The target is a DNA/RNA non-specific endonuclease from Actinopolymorpha.

Target sequence: MARRGVAGESSTRVARAIVRRLEKMSGRRVRVHHVDPSDARVNRHHLPGHTPSGHTTARDAPNSRRGWEPDTIYRVHDRDTGLSAVYQTDRHGRVSRVEGRLVRNKNVRDPDQQVLSGGADRRQSGNPQGYDTDAGGHIIARELGGSGAGINTLPQSWRENSYGQWRNMERRLKDLVDADNDVDLKVVPKYRGEGERPDWFKVEYTVTPRDGSPPYTVTEVISNRSKPK

Starting minibinder sequence: MSEELEDELEDLLEEVEYRLSAAEGDGDDSEEARRRTYRYVFRQIKRLFRKYGEELIEAFSSGDDDDDEEIVRAIRALAR

Co-folded model of the target and the binder:
Amino acid sequence: MARRGVAGESSTRVARAIVRRLEKMSGRRVRVHHVDPSDARVNRHHLPGHTPSGHTTARDAPNSRRGWEPDTIYRVHDRDTGLSAVYQTDRHGRVSRVEGRLVRNKNVRDPDQQVLSGGADRRQSGNPQGYDTDAGGHIIARELGGSGAGINTLPQSWRENSYGQWRNMERRLKDLVDADNDVDLKVVPKYRGEGERPDWFKVEYTVTPRDGSPPYTVTEVISNRSKPK
Amino acid sequence: MSEELEDELEDLLEEVEYRLSAAEGDGDDSEEARRRTYRYVFRQIKRLFRKYGEELIEAFSSGDDDDDEEIVRAIRALAR
């Protein structure tokens, strides 16, 4: 402990300082839009012809645009459900943070809305890093107030561990909202490099019982890594 | 700072953020996974100093951050 532990602690502190300094160097102004779910700015997304992630960049694909507008916060208010959601994009135009207080959506009776996500088939065409077996899932489920807007979708693994865990989480969230709680959801998709397919999701939800019981927060990490069979 | 170095520093930050986030999900080993990430930071800083030399030092010296002198000293020590 003495010699190695002390050297390790000093190195850890310096490494954290380096990372903090890198974070300050990368600070960028974040643009904010206040929109509803029908706004074109939250429904324009990756289409065939966009820069594919992984192997190519905007520099490699003439006249391409990266996904969503980069370094942007979209504050999306859905008048039909009452949900106000926040979607933040990173410097690559990928959704990097989603937040919202969940609400019951009593108007989710259209099976096409639950199958379609952001104009993508459940097998997700046009995702250069996605697999043909990816599902196009809503980030905030429609039954929890999430809109059908394209920005509320991401490619998700069809593999049972990832997709099943996501679906089980959504069931728990529905049960919590039904049990008279305020539920504040935060979803952070995590990417590698310039890839547009999340490798995993960090999910936090804060449950505030309306009966005055103390709030609590649950954190879940959901893998989205899948391999071809 | 050159665009190439700036790109490499941003790439380093993104990889570090990815690794640190993954370490949060690593249960009982999260502290060791975090330490592996910090060793990776030092390896990359050493590589970048070999490639860019004093330009890297200048990037870390140009701010008014309290830690800049300590960081620069550490970078130079890694390269020796």
């Amino acid at each position: 402990m003495a010699r190695r532990g002390v050297a390790g602690e000093s190195s850890t502190r310096v490494a954290r300082a380096i990372v903090r300094r890198l974070e300050k160097m990368s600070g960028r102004r974040v643009r904010v839009h206040h929109v509803d779910p029908s706004d074109a700015r939250v429904n324009r997304h990756h289409l065939p012809g966009h820069t594919p992630s992984g192997h190519t960049t905007a520099r490699d694909a003439p006249n391409s645009r990266r996904g969503w507008e980069p370094d942007t916060i979209y504050r999306v208010h859905d008048r039909d459900t009452g949900l106000s959601a926040v979607y933040q994009t990173d410097r690559h135009g990928r959704v990097s943070r989603v937040e919202g207080r969940l609400v019951r959506n009593k108007n989710v009776r259209d099976p096409d809305q639950q199958v379609l996500s952001g104009g993508a088939d459940r097998r997700q065409s046009g995702n250069p890093q996605g697999y043909d077996t990816d599902a196009g899932g809503h980030i905030i489920a429609r039954e929890l107030g999430g809109s059908g807007a394209g920005i509320n979708t991401l490619p998700q693994s069809w593999r049972e561990n990832s997709y099943g865990q996501w679906r089980n989480m959504e069931r728990r969230l529905k049960d919590l909202v039904d049990a008279d709680n305020d539920v504040d959801l935060k979803v952070v998709p995590k990417y590698r490099g310039e890839g547009e397919r999340p490798d995993w999701f960090k999910v936090e939800y804060t449950v505030t019982p309306r009966d005055g019981s103390p709030p609590y927060t649950v954190t879940e990490v959901i893998s989205n890594r899948s391999k071809p069979k | 700072m050159s665009e190439e170095l700036e790109d490499e520093l941003e790439d380093l930050l993104e990889e570090v953020e990815y690794r640190l986030s993954a370490a949060e999900g690593d249960g009982d080993d999260s502290e060791e996974a975090r330490r592996r990430t910090y060793r990776y930071v030092f390896r990359q800083i050493k590589r970048l100093f070999r490639k860019y030399g004093e330009e890297l030092i200048e990037a870390f010296s140009s701010g008014d951050d309290d830690d800049d002198e300590e960081i620069v000293r550490a970078i130079r020590a890694l390269a020796r």

Every structure and binding change described here was predicted by computer rather than measured.

## Candidate 1: F60Q

Replacing the binder's F60 with glutamine was predicted to be harmful. The phenylalanine had rested against I18, R21, L22 and M25 on a target helix, and the variant could not be placed reliably. A polar amide was probably a poor match for this largely greasy patch.

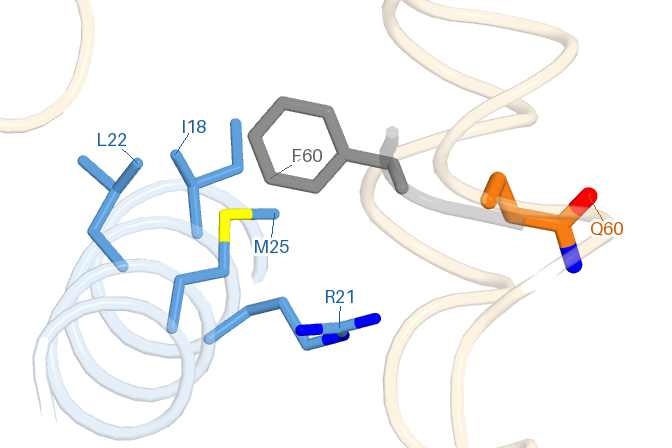
F60Q overlaid on the earlier pose near target I18, R21, L22 and M25, with the old side chain gray, the new one orange and target residues blue. Here and below, any dashes link polar atoms that lie close in one sampled model; the text goes by what most predictions agree on, which may be fewer bonds.

## Candidate 2: E10D and L12R

Together, E10D and L12R were expected to reduce affinity. In the binder's first helix, E10 had touched target R91 and L12 had met target L22. The variant's position was uncertain. Putting a charge beside a leucine may have been costly, but neither replacement was tested alone.

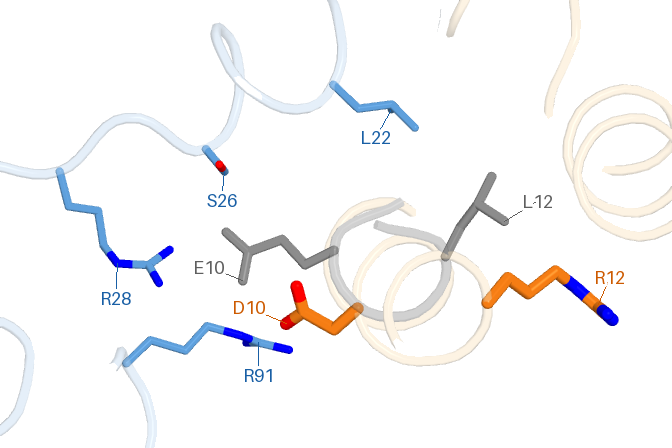
E10D and L12R overlaid on the earlier pose near target L22, S26, R28 and R91.

## Candidate 3: E17L

E17L was predicted to be harmless, with no clear benefit. Binder E17 had sat near the like-charged target E23, whereas leucine touched target V30. The binder shifted, making new contacts with target V86, Q88 and R97. These did not explain the flat result, and the starting design remained the current lead.

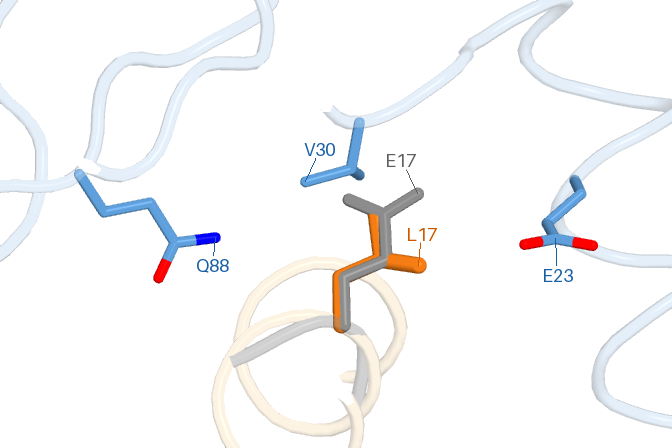
E17L near target E23, V30 and Q88, with the old binder overlaid on the new pose.

## Candidate 4: L13M and I45K

The pair L13M and I45K was expected to hurt. Binder L13 had lain against target L22 and E23, and I45, in the second helix, against target I18. No dependable arrangement emerged. Lysine beside the nonpolar I18 was a plausible cause, though the methionine could also have contributed.

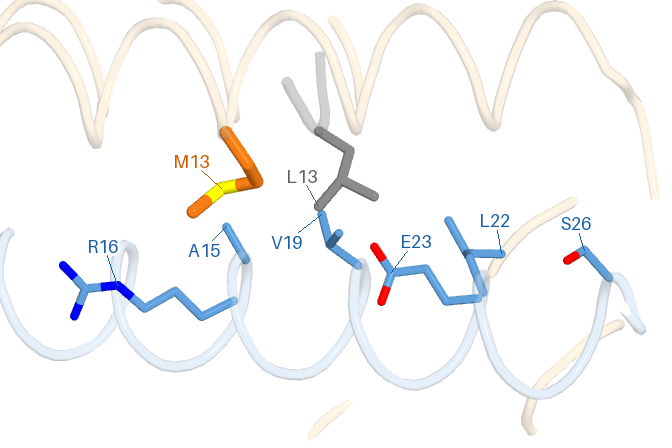
L13M with target A15, R16, V19, L22, E23 and S26.

## Candidate 5: E14F

E14F was expected to enhance affinity, and it became the current lead. Binder E14 had formed a salt bridge with target R91 and a hydrogen bond to H92. In a shifted pose, phenylalanine lay against target V30, D71, I73 and Q88, while binder L13 and E17 reached V30 and Y18 reached V86. Covering this partly nonpolar surface apparently outweighed the lost polar bonds.

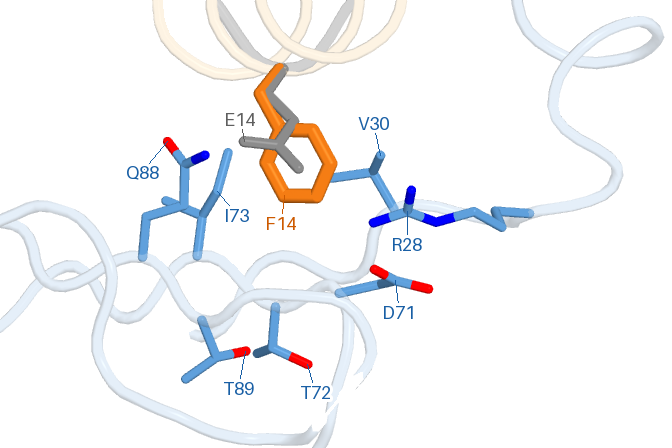
E14F near target V30, D71, I73 and Q88, with the old binder overlaid on the new pose.

## Candidate 6: E70K

Reversing a charge in the binder's fourth helix with E70K was predicted to be harmful. E70 had paired with target R13 and touched V14. Lysine would likely repel that arginine, and the variant had no trustworthy placement.

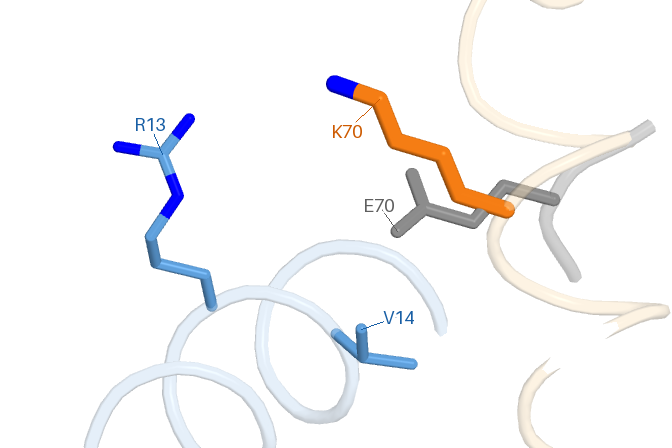
E70K with target R13 and V14.

## Candidate 7: Y38H

Y38H was expected to leave affinity about unchanged and was not kept. Binder Y38, in the second helix, had covered target T12, A15 and R16, while the smaller histidine reached only A15. New contacts from binder Y18 and S21 to the target's strands may have compensated.

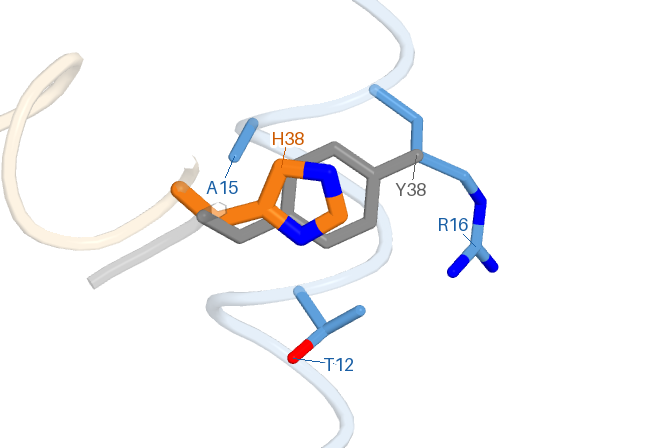
Y38H with target T12, A15 and R16.

## Candidate 8: E70W

The replacement E70W was expected to reduce affinity. Tryptophan touched target R13, V14 and A17 but gave up the salt bridge to R13, and binder D67 and I71 lost contacts nearby. Together with E70K, this suggested that the negative charge mattered more here than extra surface.

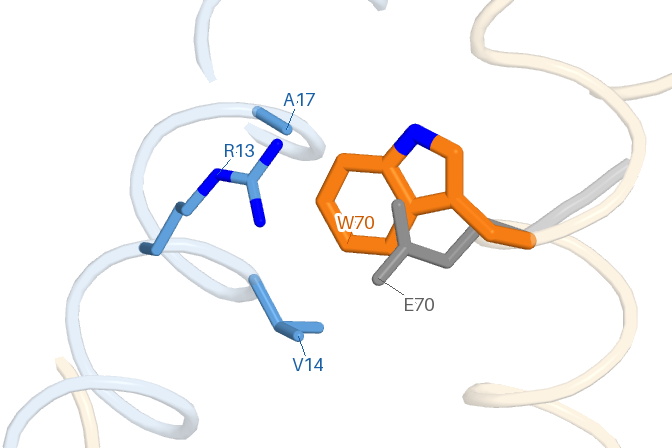
E70W with target R13, V14 and A17.

## Candidate 9: E10D and A59N

Combining E10D with A59N was predicted to be harmful. Binder E10 had only grazed target R91, whereas aspartate formed salt bridges with R28 and R91. In the third helix, N59 kept alanine's backbone hydrogen bond to target R21 and also touched M25. Binder V41 lost contact with target I18, but the contacts offered no clear explanation overall.

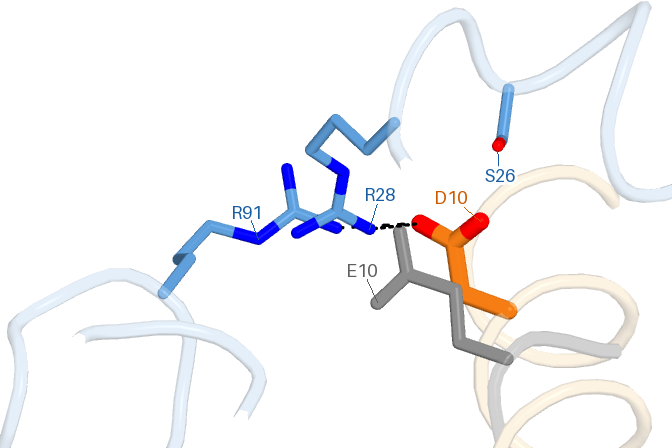
E10D with target S26, R28 and R91.

## Candidate 10: I71M

I71M was expected to hurt. Methionine kept the binder isoleucine's contacts with target A17 and I18 and added R21. However, binder D68 lost its salt bridge to R21, and D67 and E70 lost contacts too. The longer side chain may have unsettled the fourth helix's fit.

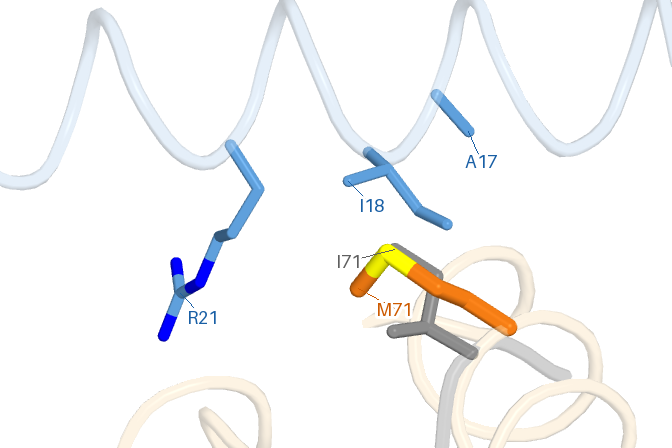
I71M with target A17, I18 and R21.

## Candidate 11: E17Q and F60V

With E17Q and F60V, affinity was expected to fall. Binder E17 had been near target E23 and V30, and F60 against target I18, R21 and M25. The new complex was too uncertain to interpret. Glutamine removed a like charge, but valine may have been too small to replace the ring; their effects could not be separated.

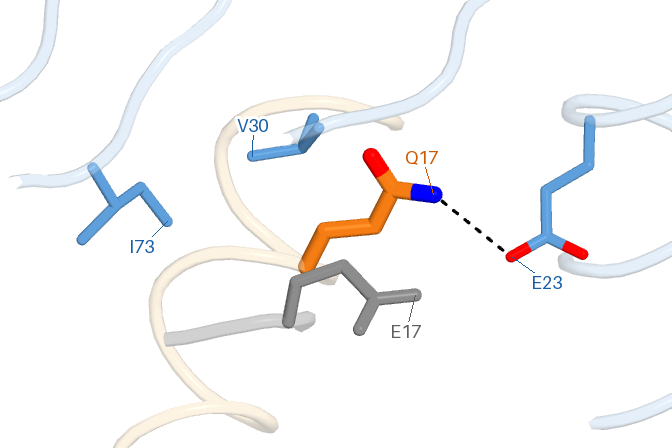
E17Q with target E23, V30 and I73.

## Candidate 12: Y18K and F42Y

Y18K and F42Y were jointly predicted to be harmful. Binder Y18 had leaned on target R75 and V86, while lysine found no stable partner. Y42 kept phenylalanine's contacts with target S11, V14 and A15 and added hydrogen bonds to the target backbone. Binder L13 and F14 both left target V30, so a looser first helix may have been responsible.

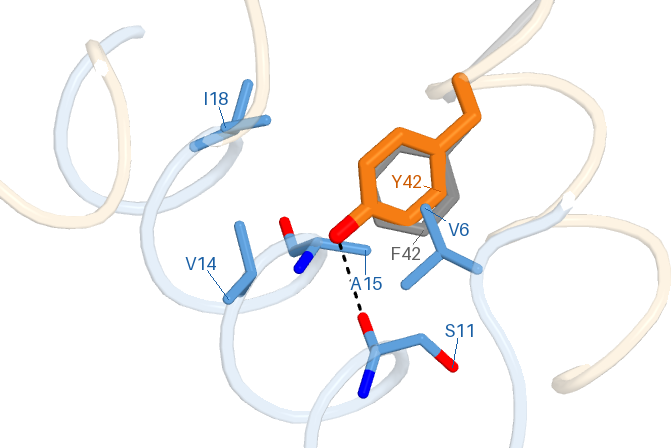
F42Y near target S11, V14, A15 and I18, with the old binder overlaid on the new pose.

## Candidate 13: F14K

For F14K, the prediction was reduced affinity. Lysine abandoned the binder ring's site on target V30, D71, I73 and Q88 and only brushed D90 and R91. A flexible, charged side chain seemed unable to cover that surface.

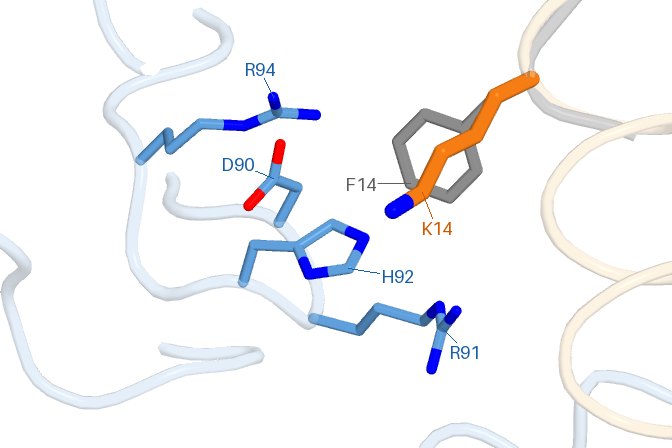
F14K near target D90, R91, H92 and R94, with the old binder overlaid on the new pose.

## Candidate 14: R35N and I71L

Making R35N and I71L together was expected to hurt. Binder R35 had no consistent partner, and asparagine scarcely reached target T12. Leucine added target R21 to isoleucine's A17 and I18 contacts, but binder D67 and E70 lost contacts, as with I71M. That hinted at a preference for isoleucine's shape, although R35N could not be ruled out.

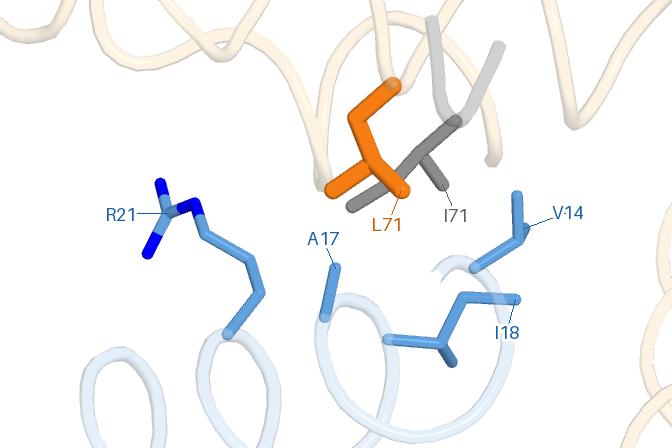
I71L with target V14, A17, I18 and R21.

## Candidate 15: F14H

F14H was predicted to be very harmful. Binder F14 had covered target V30, D71, I73 and Q88, and with histidine no convincing placement was found. A ring alone was apparently insufficient: glutamate, lysine and histidine all fared worse here than the nonpolar phenylalanine.

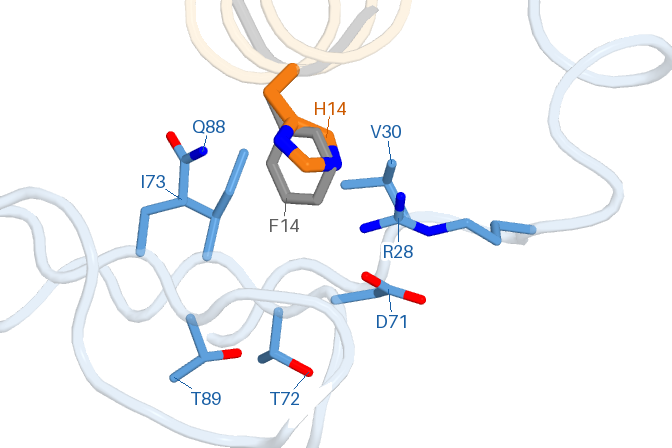
F14H overlaid on the earlier pose near target V30, D71, I73 and Q88.

## Candidate 16: E15L and F42Y

Weaker binding was expected from E15L with F42Y. Binder E15 had formed a salt bridge with target R97, while leucine only skimmed R97 and E99. Y42 retained target S11 and V14 but lost A15. Either the missing charge pair or the added hydroxyl could have been costly.

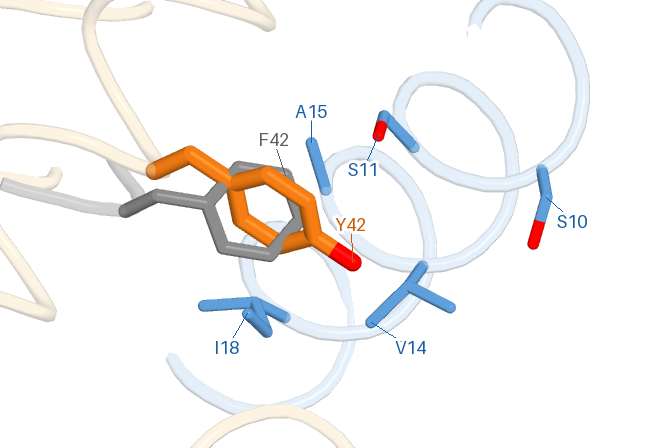
F42Y with target S10, S11, V14, A15 and I18.

## Candidate 17: Y18F

Y18F was expected to enhance affinity greatly and became the current lead. Binder Y18 had touched target R75 and V86, whereas phenylalanine settled among V86, Q88, R97 and E99. Binder S21 also gained contact with V86, a hydrogen bond to target H34 and a backbone hydrogen bond to R75. Removing the hydroxyl probably let the ring sit more snugly on the target's strands.

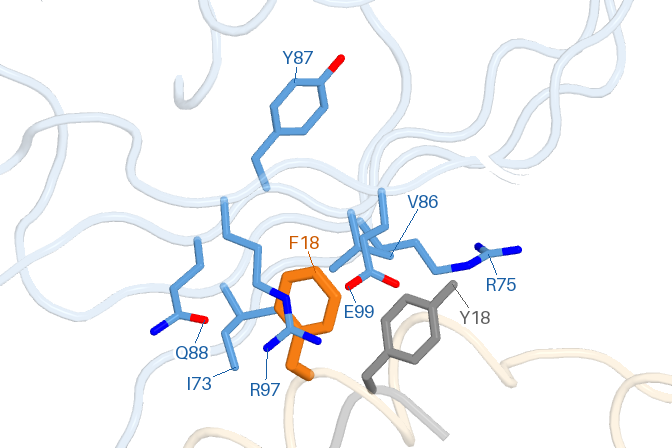
Y18F with target I73, R75, V86, Q88, R97 and E99.

## Candidate 18: E17L and D68T

E17L with D68T was predicted to be helpful, and both were kept. Binder L17 retained glutamate's contacts with target V30 and V32 without placing a negative charge near E23. T68 traded aspartate's salt bridge with target R21 for a hydrogen bond, while binder D65 took up a salt bridge to R21. E17L alone had been neutral in the starting design, so neither replacement could claim the gain.

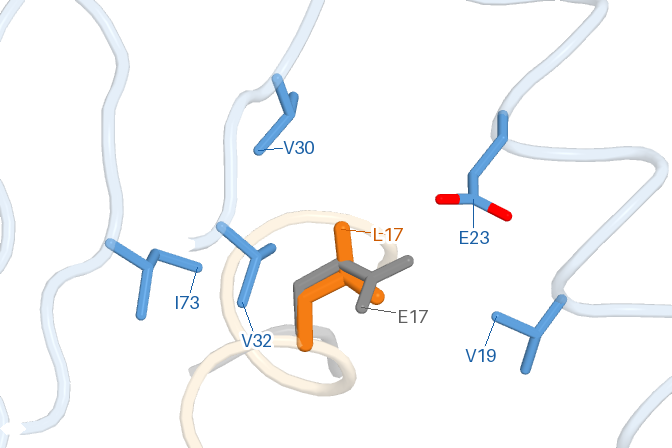
E17L with target V19, E23, V30, V32 and I73.

## What the predictions favor

Candidate 18 was the best design overall, carrying E14F, E17L, Y18F and D68T. Its interface was confidently modelled, and it was expected to bind far better than the starting design.

Final sequence: MSEELEDELEDLLFEVLFRLSAAEGDGDDSEEARRRTYRYVFRQIKRLFRKYGEELIEAFSSGDDDDTEEIVRAIRALAR

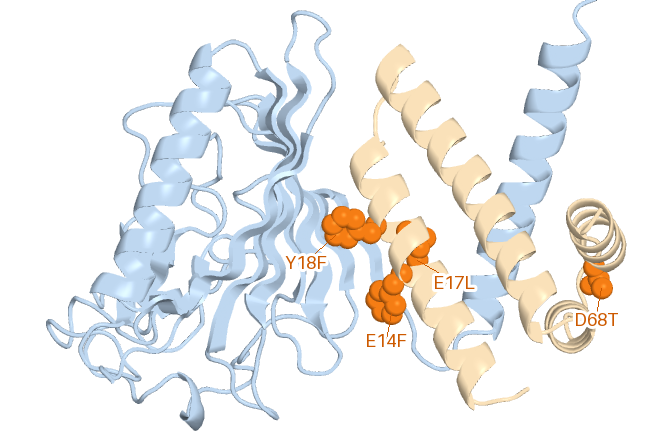
The final complex, with the target pale blue, the binder pale orange and side chains that differ from the start as orange spheres.

The predictions favor nonpolar rings in the binder's first helix: F14 against target V30 and Q88, and F18 against V86, Q88, R97 and E99. Between them, L17 suits V30 and V32, though its own benefit is unproven. On the target's helix, they favor binder F60 over I18, L22 and M25, I71 beside A17 and I18, and an acid at position 70 facing R13.

Evidence from paired replacements is less certain, but it supports keeping binder L12, L13, F42 and I45 hydrophobic and E15 acidic opposite target R97. The predictions discourage charged or polar side chains at binder position 14, a hydroxyl on the ring at 18, glutamine at 60, methionine at 71 and loss of the negative charge at 70.